Designing a minibinder against a Hint domain

A phenylalanine on one of the target's strands is the landmark of this site, with two binder helices lying against it. The target is a Hedgehog/Intein (Hint) domain-containing protein from Rhodobacterales, possibly just one domain of it, and the binder has 91 residues. All structures here are modeled, so every effect on binding is a prediction rather than a measurement.

Target: MINPFEGRAAPLSGPARDLLPITPDDNTDLSTVAVALFVETGGTVSFVTVAGETRSVSIGDFSILPVGVMRVLSTGTTASGLHGFLI

Starting binder: DSSIIIKLLKKIEVVLEEYQKNKDPSDIQLVINKLQTLAVLIQIFPIPEEVKEMIRNLIRTVKKIFKKDKKLGPEDKELLAEILRRLRRLQ

Predicted structure:
């Protein structure tokens, strides 16, 4: 049963998303899994994927990393202005 | 924060103007990447459809500038200025 208001994690084709600011933290998962990361100031981003894998990538300014992320690590992250795309 | 789109538009303008002065090919990819980011961000923010279409027109214009080695003309700068004006009113 699909209810647009009830328990809406909106479907991919559904309504609005937000960019939630992320403070990298080695020990704390994001309050909600991000479906992508926005990076305002480029550098290295160290993160844990939804599959539980730890990854590190280098990315430029005003860029989007299209990966499901459950945690952004402080160790290994030099990029800043990080935001998570939320469903 | 809706200011992200405003900052991105200003950064695109700066890099594009630097490209038009120096014709450094590395600036082409920088602008293209930022246009891709812009296209995604306008899908997320609650921006009037009319303003989204203006932004899509700007994206198409900038892509044509690289494809045809054109310059950013006065009409293009006016479009950017109007987009920025409307976005600031949404804040």
């Amino acid at each position: 049963m699909i209810n647009p208001f009830e328990g809406r994690a909106a479907p991919l084709s559904g309504p609005a998303r937000d960019l939630l600011p992320i403070t990298p933290d080695d020990n704390t998962d994001l309050s909600t899994v991000a479906v992508a990361l926005f990076v305002e100031t480029g550098g290295t981003v160290s993160f844990v994927t939804v599959a539980g894998e730890t990854r590190s990538v280098s990315i430029g300014d005003f860029s989007i990393l299209p990966v499901g992320v459950m945690r952004v690590l402080s160790t290994g992250t030099t990029a800043s202005g990080l935001h998570g795309f939320l469903i | 924060d809706s200011s992200i789109i405003i900052k991105l538009l200003k950064k695109i303008e700066v890099v594009l103007e630097e490209y038009q002065k120096n014709k450094d090919p590395s600036d082409i990819q920088l602008v293209i990447n930022k246009l891709q980011t812009l296209a995604v961000l306008i899908q997320i923010f609650p921006i009037p459809e009319e303003v989204k279409e203006m932004i899509r027109n700007l994206i198409r214009t900038v892509k044509k500038i690289f494809k045809k080695d054109k310059k950013l003309g006065p009409e293009d700068k006016e479009l950017l200025a109007e987009i920025l004006r409307r976005l600031r009113r949404l804040q």

That phenylalanine is F62. Around it lie the target's hydrophobic F38, I64, F85 and L19, and the acidic E40. Each mutant is made from the best design so far, the incumbent, and compared with it. Mutations always refer to the binder.

1. Q: What does R86E, in helix 4, do? A: It leaves the design about level by the score. Neither arginine nor glutamate keeps steady contact with the target, which probably explains why reversing the charge matters so little. The start remains the incumbent.

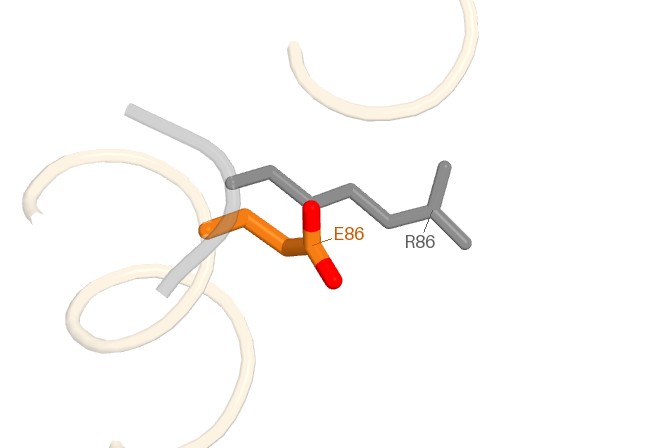
R86E, with no target residue near enough to draw; close-ups show old side chains in gray, new ones in orange and target residues in blue. Here and below, any dashes link polar atoms that lie close in one sampled model; the text follows the consensus of the predictions, so the two can differ.

2. Q: How does I4L, in helix 1, fare? A: By the score it is essentially unchanged, and I4 stays. Isoleucine touches the target's F38 and H83, while leucine reaches only F38. The H83 contact seems dispensable when a similar hydrophobic side chain still covers F38.

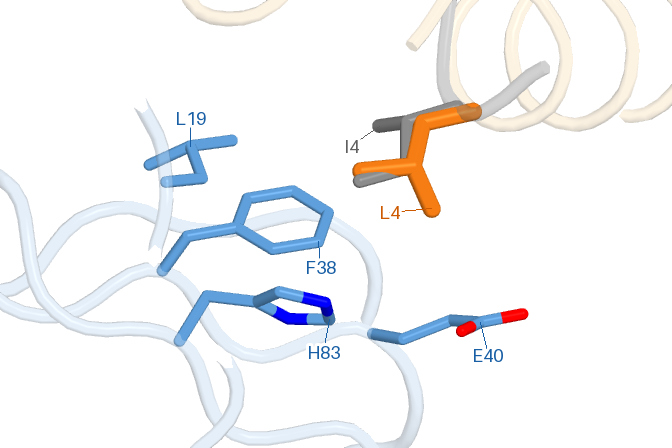
I4L beside the target's L19, F38, E40 and H83.

3. Q: And T37F, in helix 2? A: This mutant is far inferior by the score. Threonine nestles among the target's F38, F62 and I64 and hydrogen-bonds to the backbone of F62. With phenylalanine, no reliable binding arrangement emerges. The ring has no hydroxyl for that bond and is probably too large for the space.

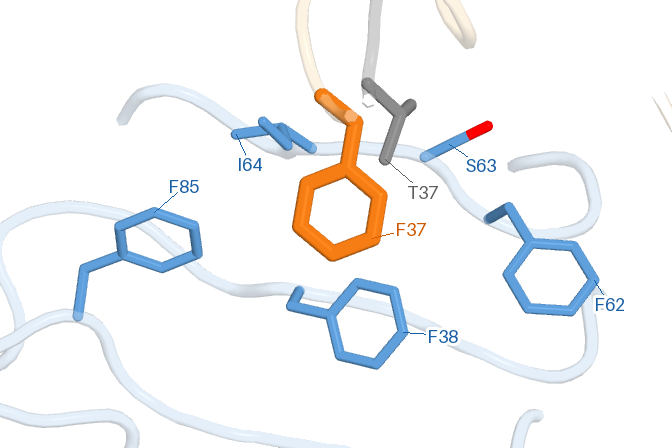
T37F among the target's F38, F62, S63, I64 and F85.

4. Q: What comes of K7E/L8F, both in helix 1? A: The pair is far inferior by the score. K7 forms a salt bridge with the target's E40, and both original residues rest against F62; the mutant cannot be placed with confidence. Glutamate could repel E40 and phenylalanine could crowd F62, but their effects cannot be separated.

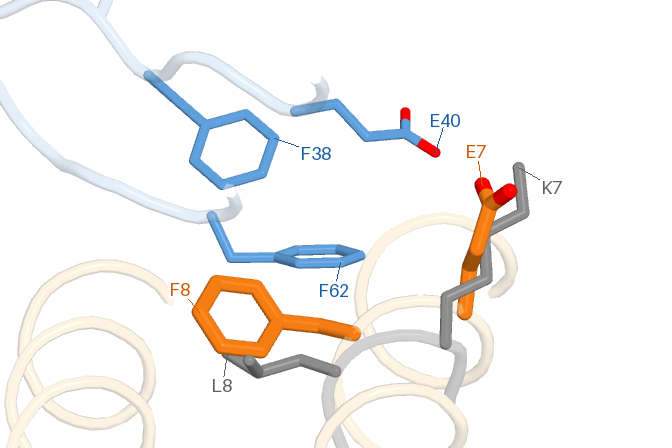
K7E/L8F laid onto the earlier design's pose, with the target's F38, E40 and F62.

5. Q: What about K7R/I44V, spanning helices 1 and 2? A: It is far superior by the score and becomes the incumbent. Arginine keeps lysine's salt bridge to the target's E40 and its contact with F62. Valine keeps isoleucine's contact with F85 but trades R17 for D18. Arginine's broad charged group may pair better, or the smaller valine may seat better; neither is tested alone.

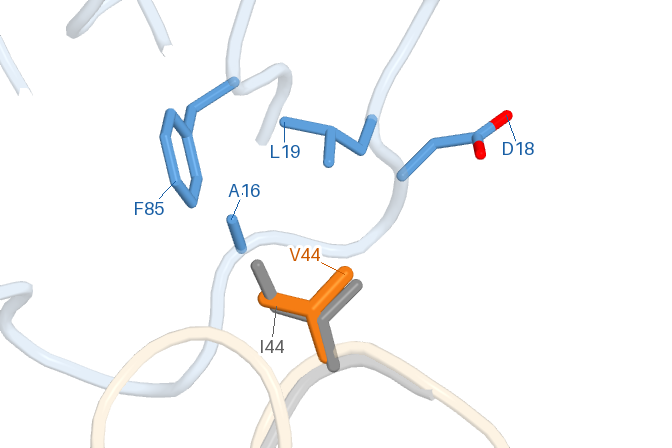
I44V with the target's A16, D18, L19 and F85, the old binder laid onto the new pose.

6. Q: What happens with L8A, in helix 1? A: The design is inferior by the score, so L8 stays. Alanine still touches the target's F62, but the binder's R7 leaves that ring, while its V44 picks up the target's A16. A methyl group probably covers the ring too thinly to replace leucine.

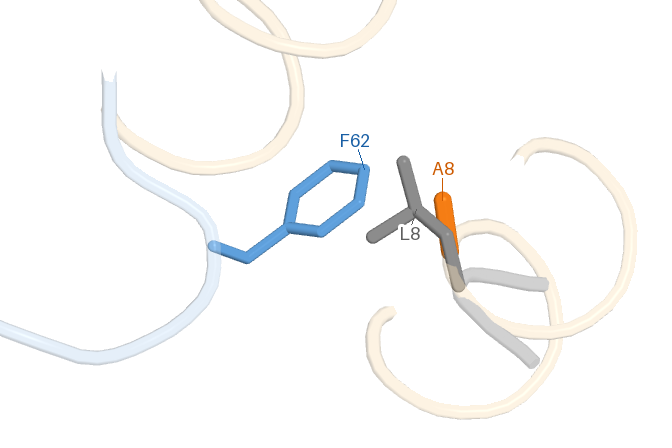
L8A next to the target's F62.

7. Q: Where does I4F/L41V, in helices 1 and 2, land? A: By the score it is far inferior. Both positions keep the target's F38 and add L19, and position 4 also reaches H83. The binder's L8 gains F38 and E40, and K11 gains E40, but R7 loses F62. More contacts need not mean a better fit: the pair may shift the helices unfavorably.

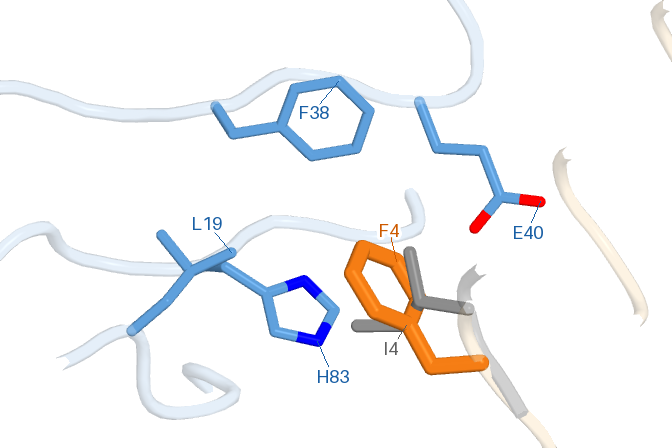
I4F with the target's L19, F38, E40 and H83, the old binder laid onto the new pose.

8. Q: How does L8A/P48S, which includes a loop position, compare? A: It proves far inferior by the score. Position 8 still meets the target's F62, and the binder's V44 again gains A16. Neither proline nor serine at 48 holds a target contact. The drop exceeds that of L8A alone, perhaps because proline stiffens the loop, though the contacts cannot show this.

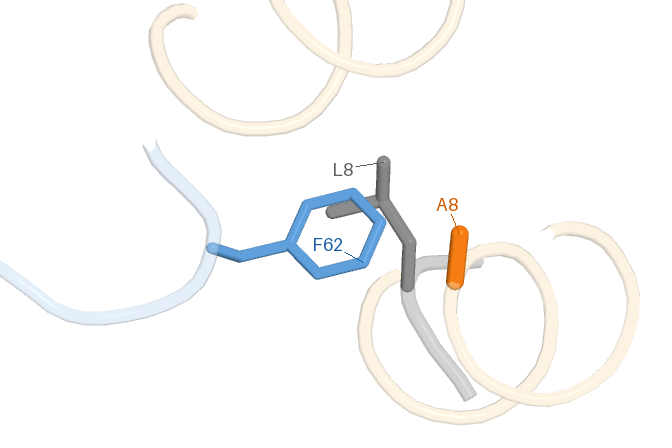
L8A, from L8A/P48S, beside the target's F62.

9. Q: What is the effect of K34I, in helix 2? A: The result is far inferior by the score. Lysine lies against the target's F62, whereas the isoleucine mutant finds no dependable placement. A flexible chain may drape over the ring in a way that a stiff, branched one cannot, even though isoleucine is more hydrophobic.

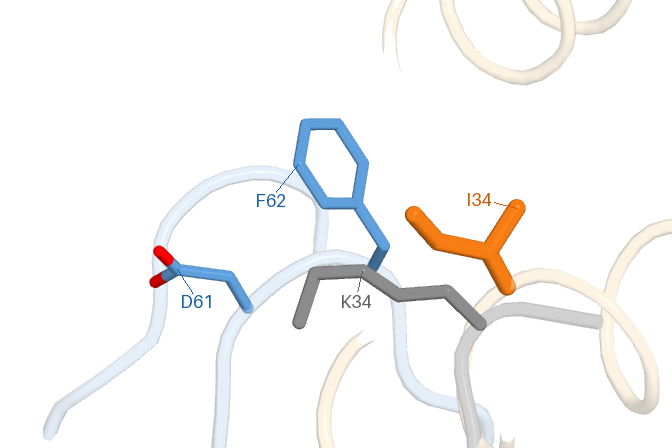
K34I near the target's D61 and F62.

10. Q: How does R7K/Q36E, in helices 1 and 2, turn out? A: It is inferior by the score, and the incumbent stands. Lysine preserves the salt bridge to the target's E40 and the contact with F62. Glutamine 36 only grazes the target's A9, and glutamate has no steady partner. This fits a preference for arginine at 7, but Q36E could be responsible too.

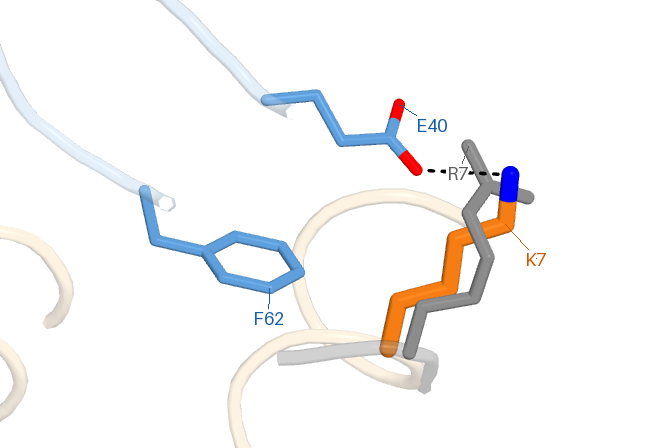
R7K with the target's E40 and F62.

11. Q: What does K11S, in helix 1, do? A: It is superior by the score and takes over as incumbent. Serine touches the target's F62, as lysine does, and the binder's N33 gains a hydrogen bond to the target's S63. The shorter side chain may let helix 2 settle closer to that strand.

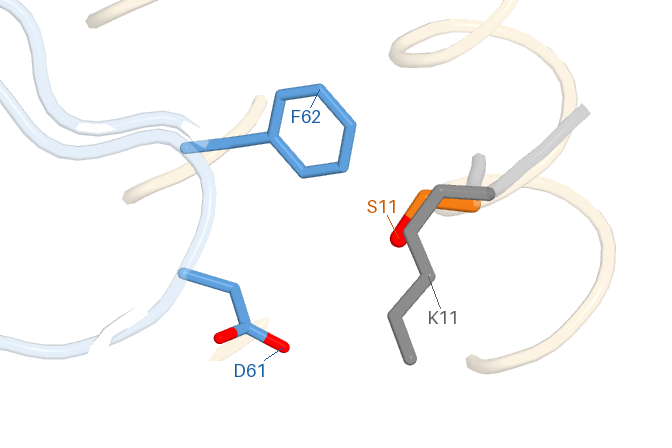
K11S beside the target's D61 and F62.

12. Q: And L8A/Q43G, in helices 1 and 2? A: By the score, this pair is far inferior. Alanine stays on the target's F62, but the binder's R7 loses that ring and N33 loses its bond to S63. Position 43 has no steady target contact either way. Thinner packing at 8 or a helix loosened by glycine could be the cause.

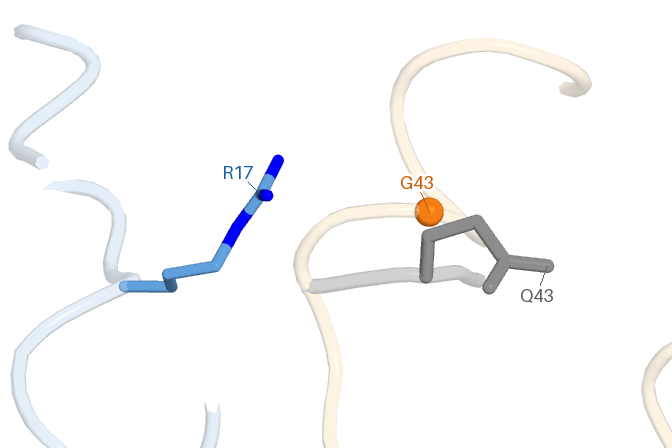
Q43G, from L8A/Q43G, near the target's R17.

13. Q: What does L8A do by itself, now that S11 is present? A: It is far inferior by the score. Alanine still touches the target's F62, but the binder's R7 and S11 leave it, K34 and L41 move onto it, and V44 gains A16. Leucine apparently keeps helix 1 seated on the ring.

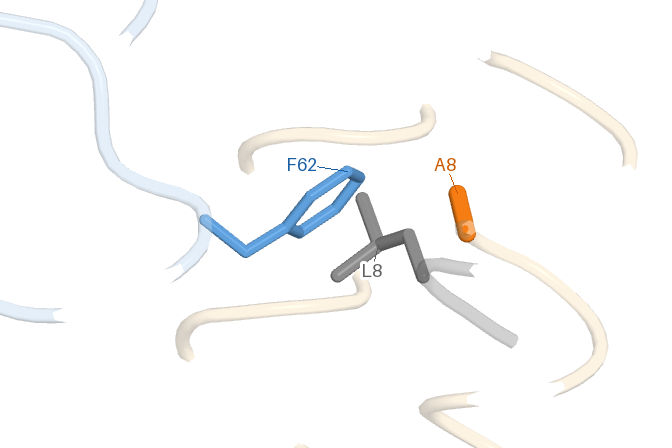
L8A against the target's F62.

14. Q: And Q43G by itself? A: It roughly ties with the incumbent by the score and is not kept. Neither residue holds a steady target contact. Glycine is tolerated here, so L8A is enough to explain mutant 12.

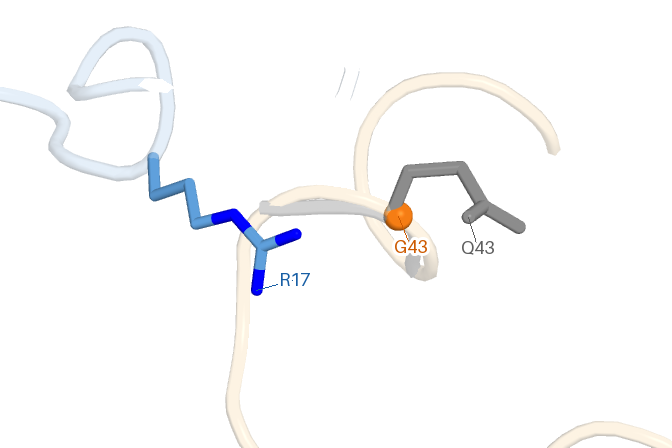
Q43G near the target's R17.

15. Q: How does L8A/K10N, both in helix 1, fare? A: This mutant is far inferior by the score. Alanine retains the target's F62, but the binder's K34 and L41 again replace R7 and S11 on the ring, and N33 loses S63. Position 10 has no steady contact before or after. The pattern resembles L8A alone, leaving K10N's effect unknown.

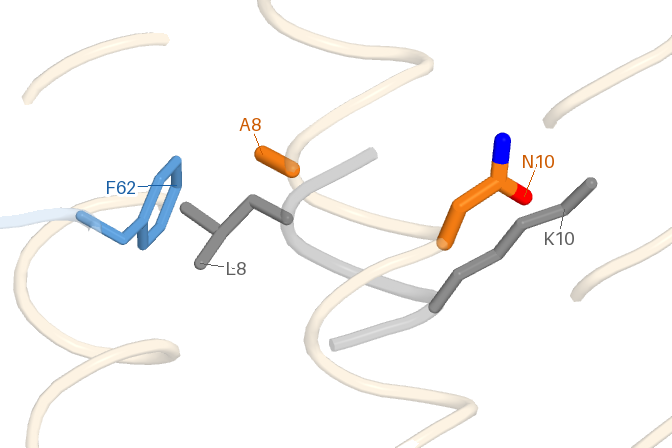
L8A, from L8A/K10N, next to the target's F62.

16. Q: What about K64R/R86E, in helices 3 and 4? A: The score shows no real change, and the incumbent stays. Neither position engages the target steadily with either side chain, a likely reason for the indifference.

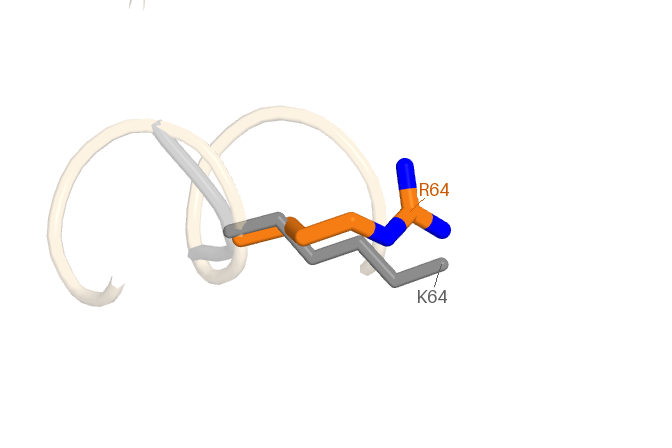
K64R, with the old binder laid onto the new pose and no target residue near enough to draw.

The best design overall is mutant 11, carrying K7R/K11S/I44V. It is far superior to the start by the score, and its interface is predicted with confidence.

Final binder: DSSIIIRLLKSIEVVLEEYQKNKDPSDIQLVINKLQTLAVLIQVFPIPEEVKEMIRNLIRTVKKIFKKDKKLGPEDKELLAEILRRLRRLQ

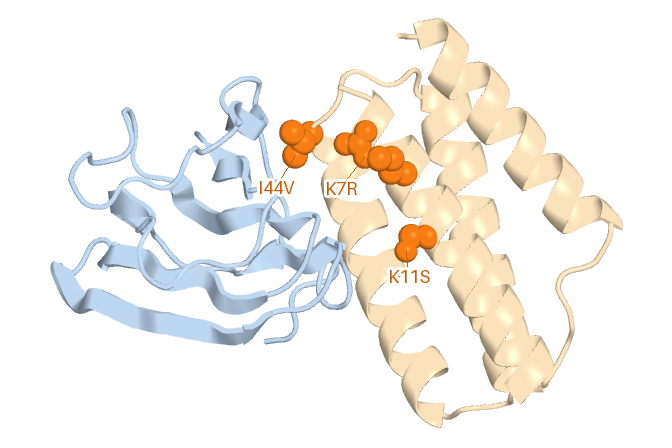
The final complex, with the target pale blue, the binder pale orange and side chains that differ from the start as orange spheres.

What does this target want? The predictions favor a close fit around its F62: leucine at binder position 8, serine over lysine at 11, and lysine over isoleucine at 34. Small, polar T37 bonds to the backbone of F62, and N33 bonds to the target's S63. A positive side chain at 7 pairs with the target's E40, with arginine favored in combination with V44.

Hydrophobic residues cover the rest in the models. The binder's I4 (or leucine) and L41 meet the target's F38, V40 meets I64 and F85, V44 meets D18 and F85, and F45 meets L19. The predictions argue against alanine at 8, phenylalanine at 37, isoleucine at 34, and the pairs K7E/L8F and I4F/L41V. The changes tried at binder positions 43, 64 and 86 appear to matter little.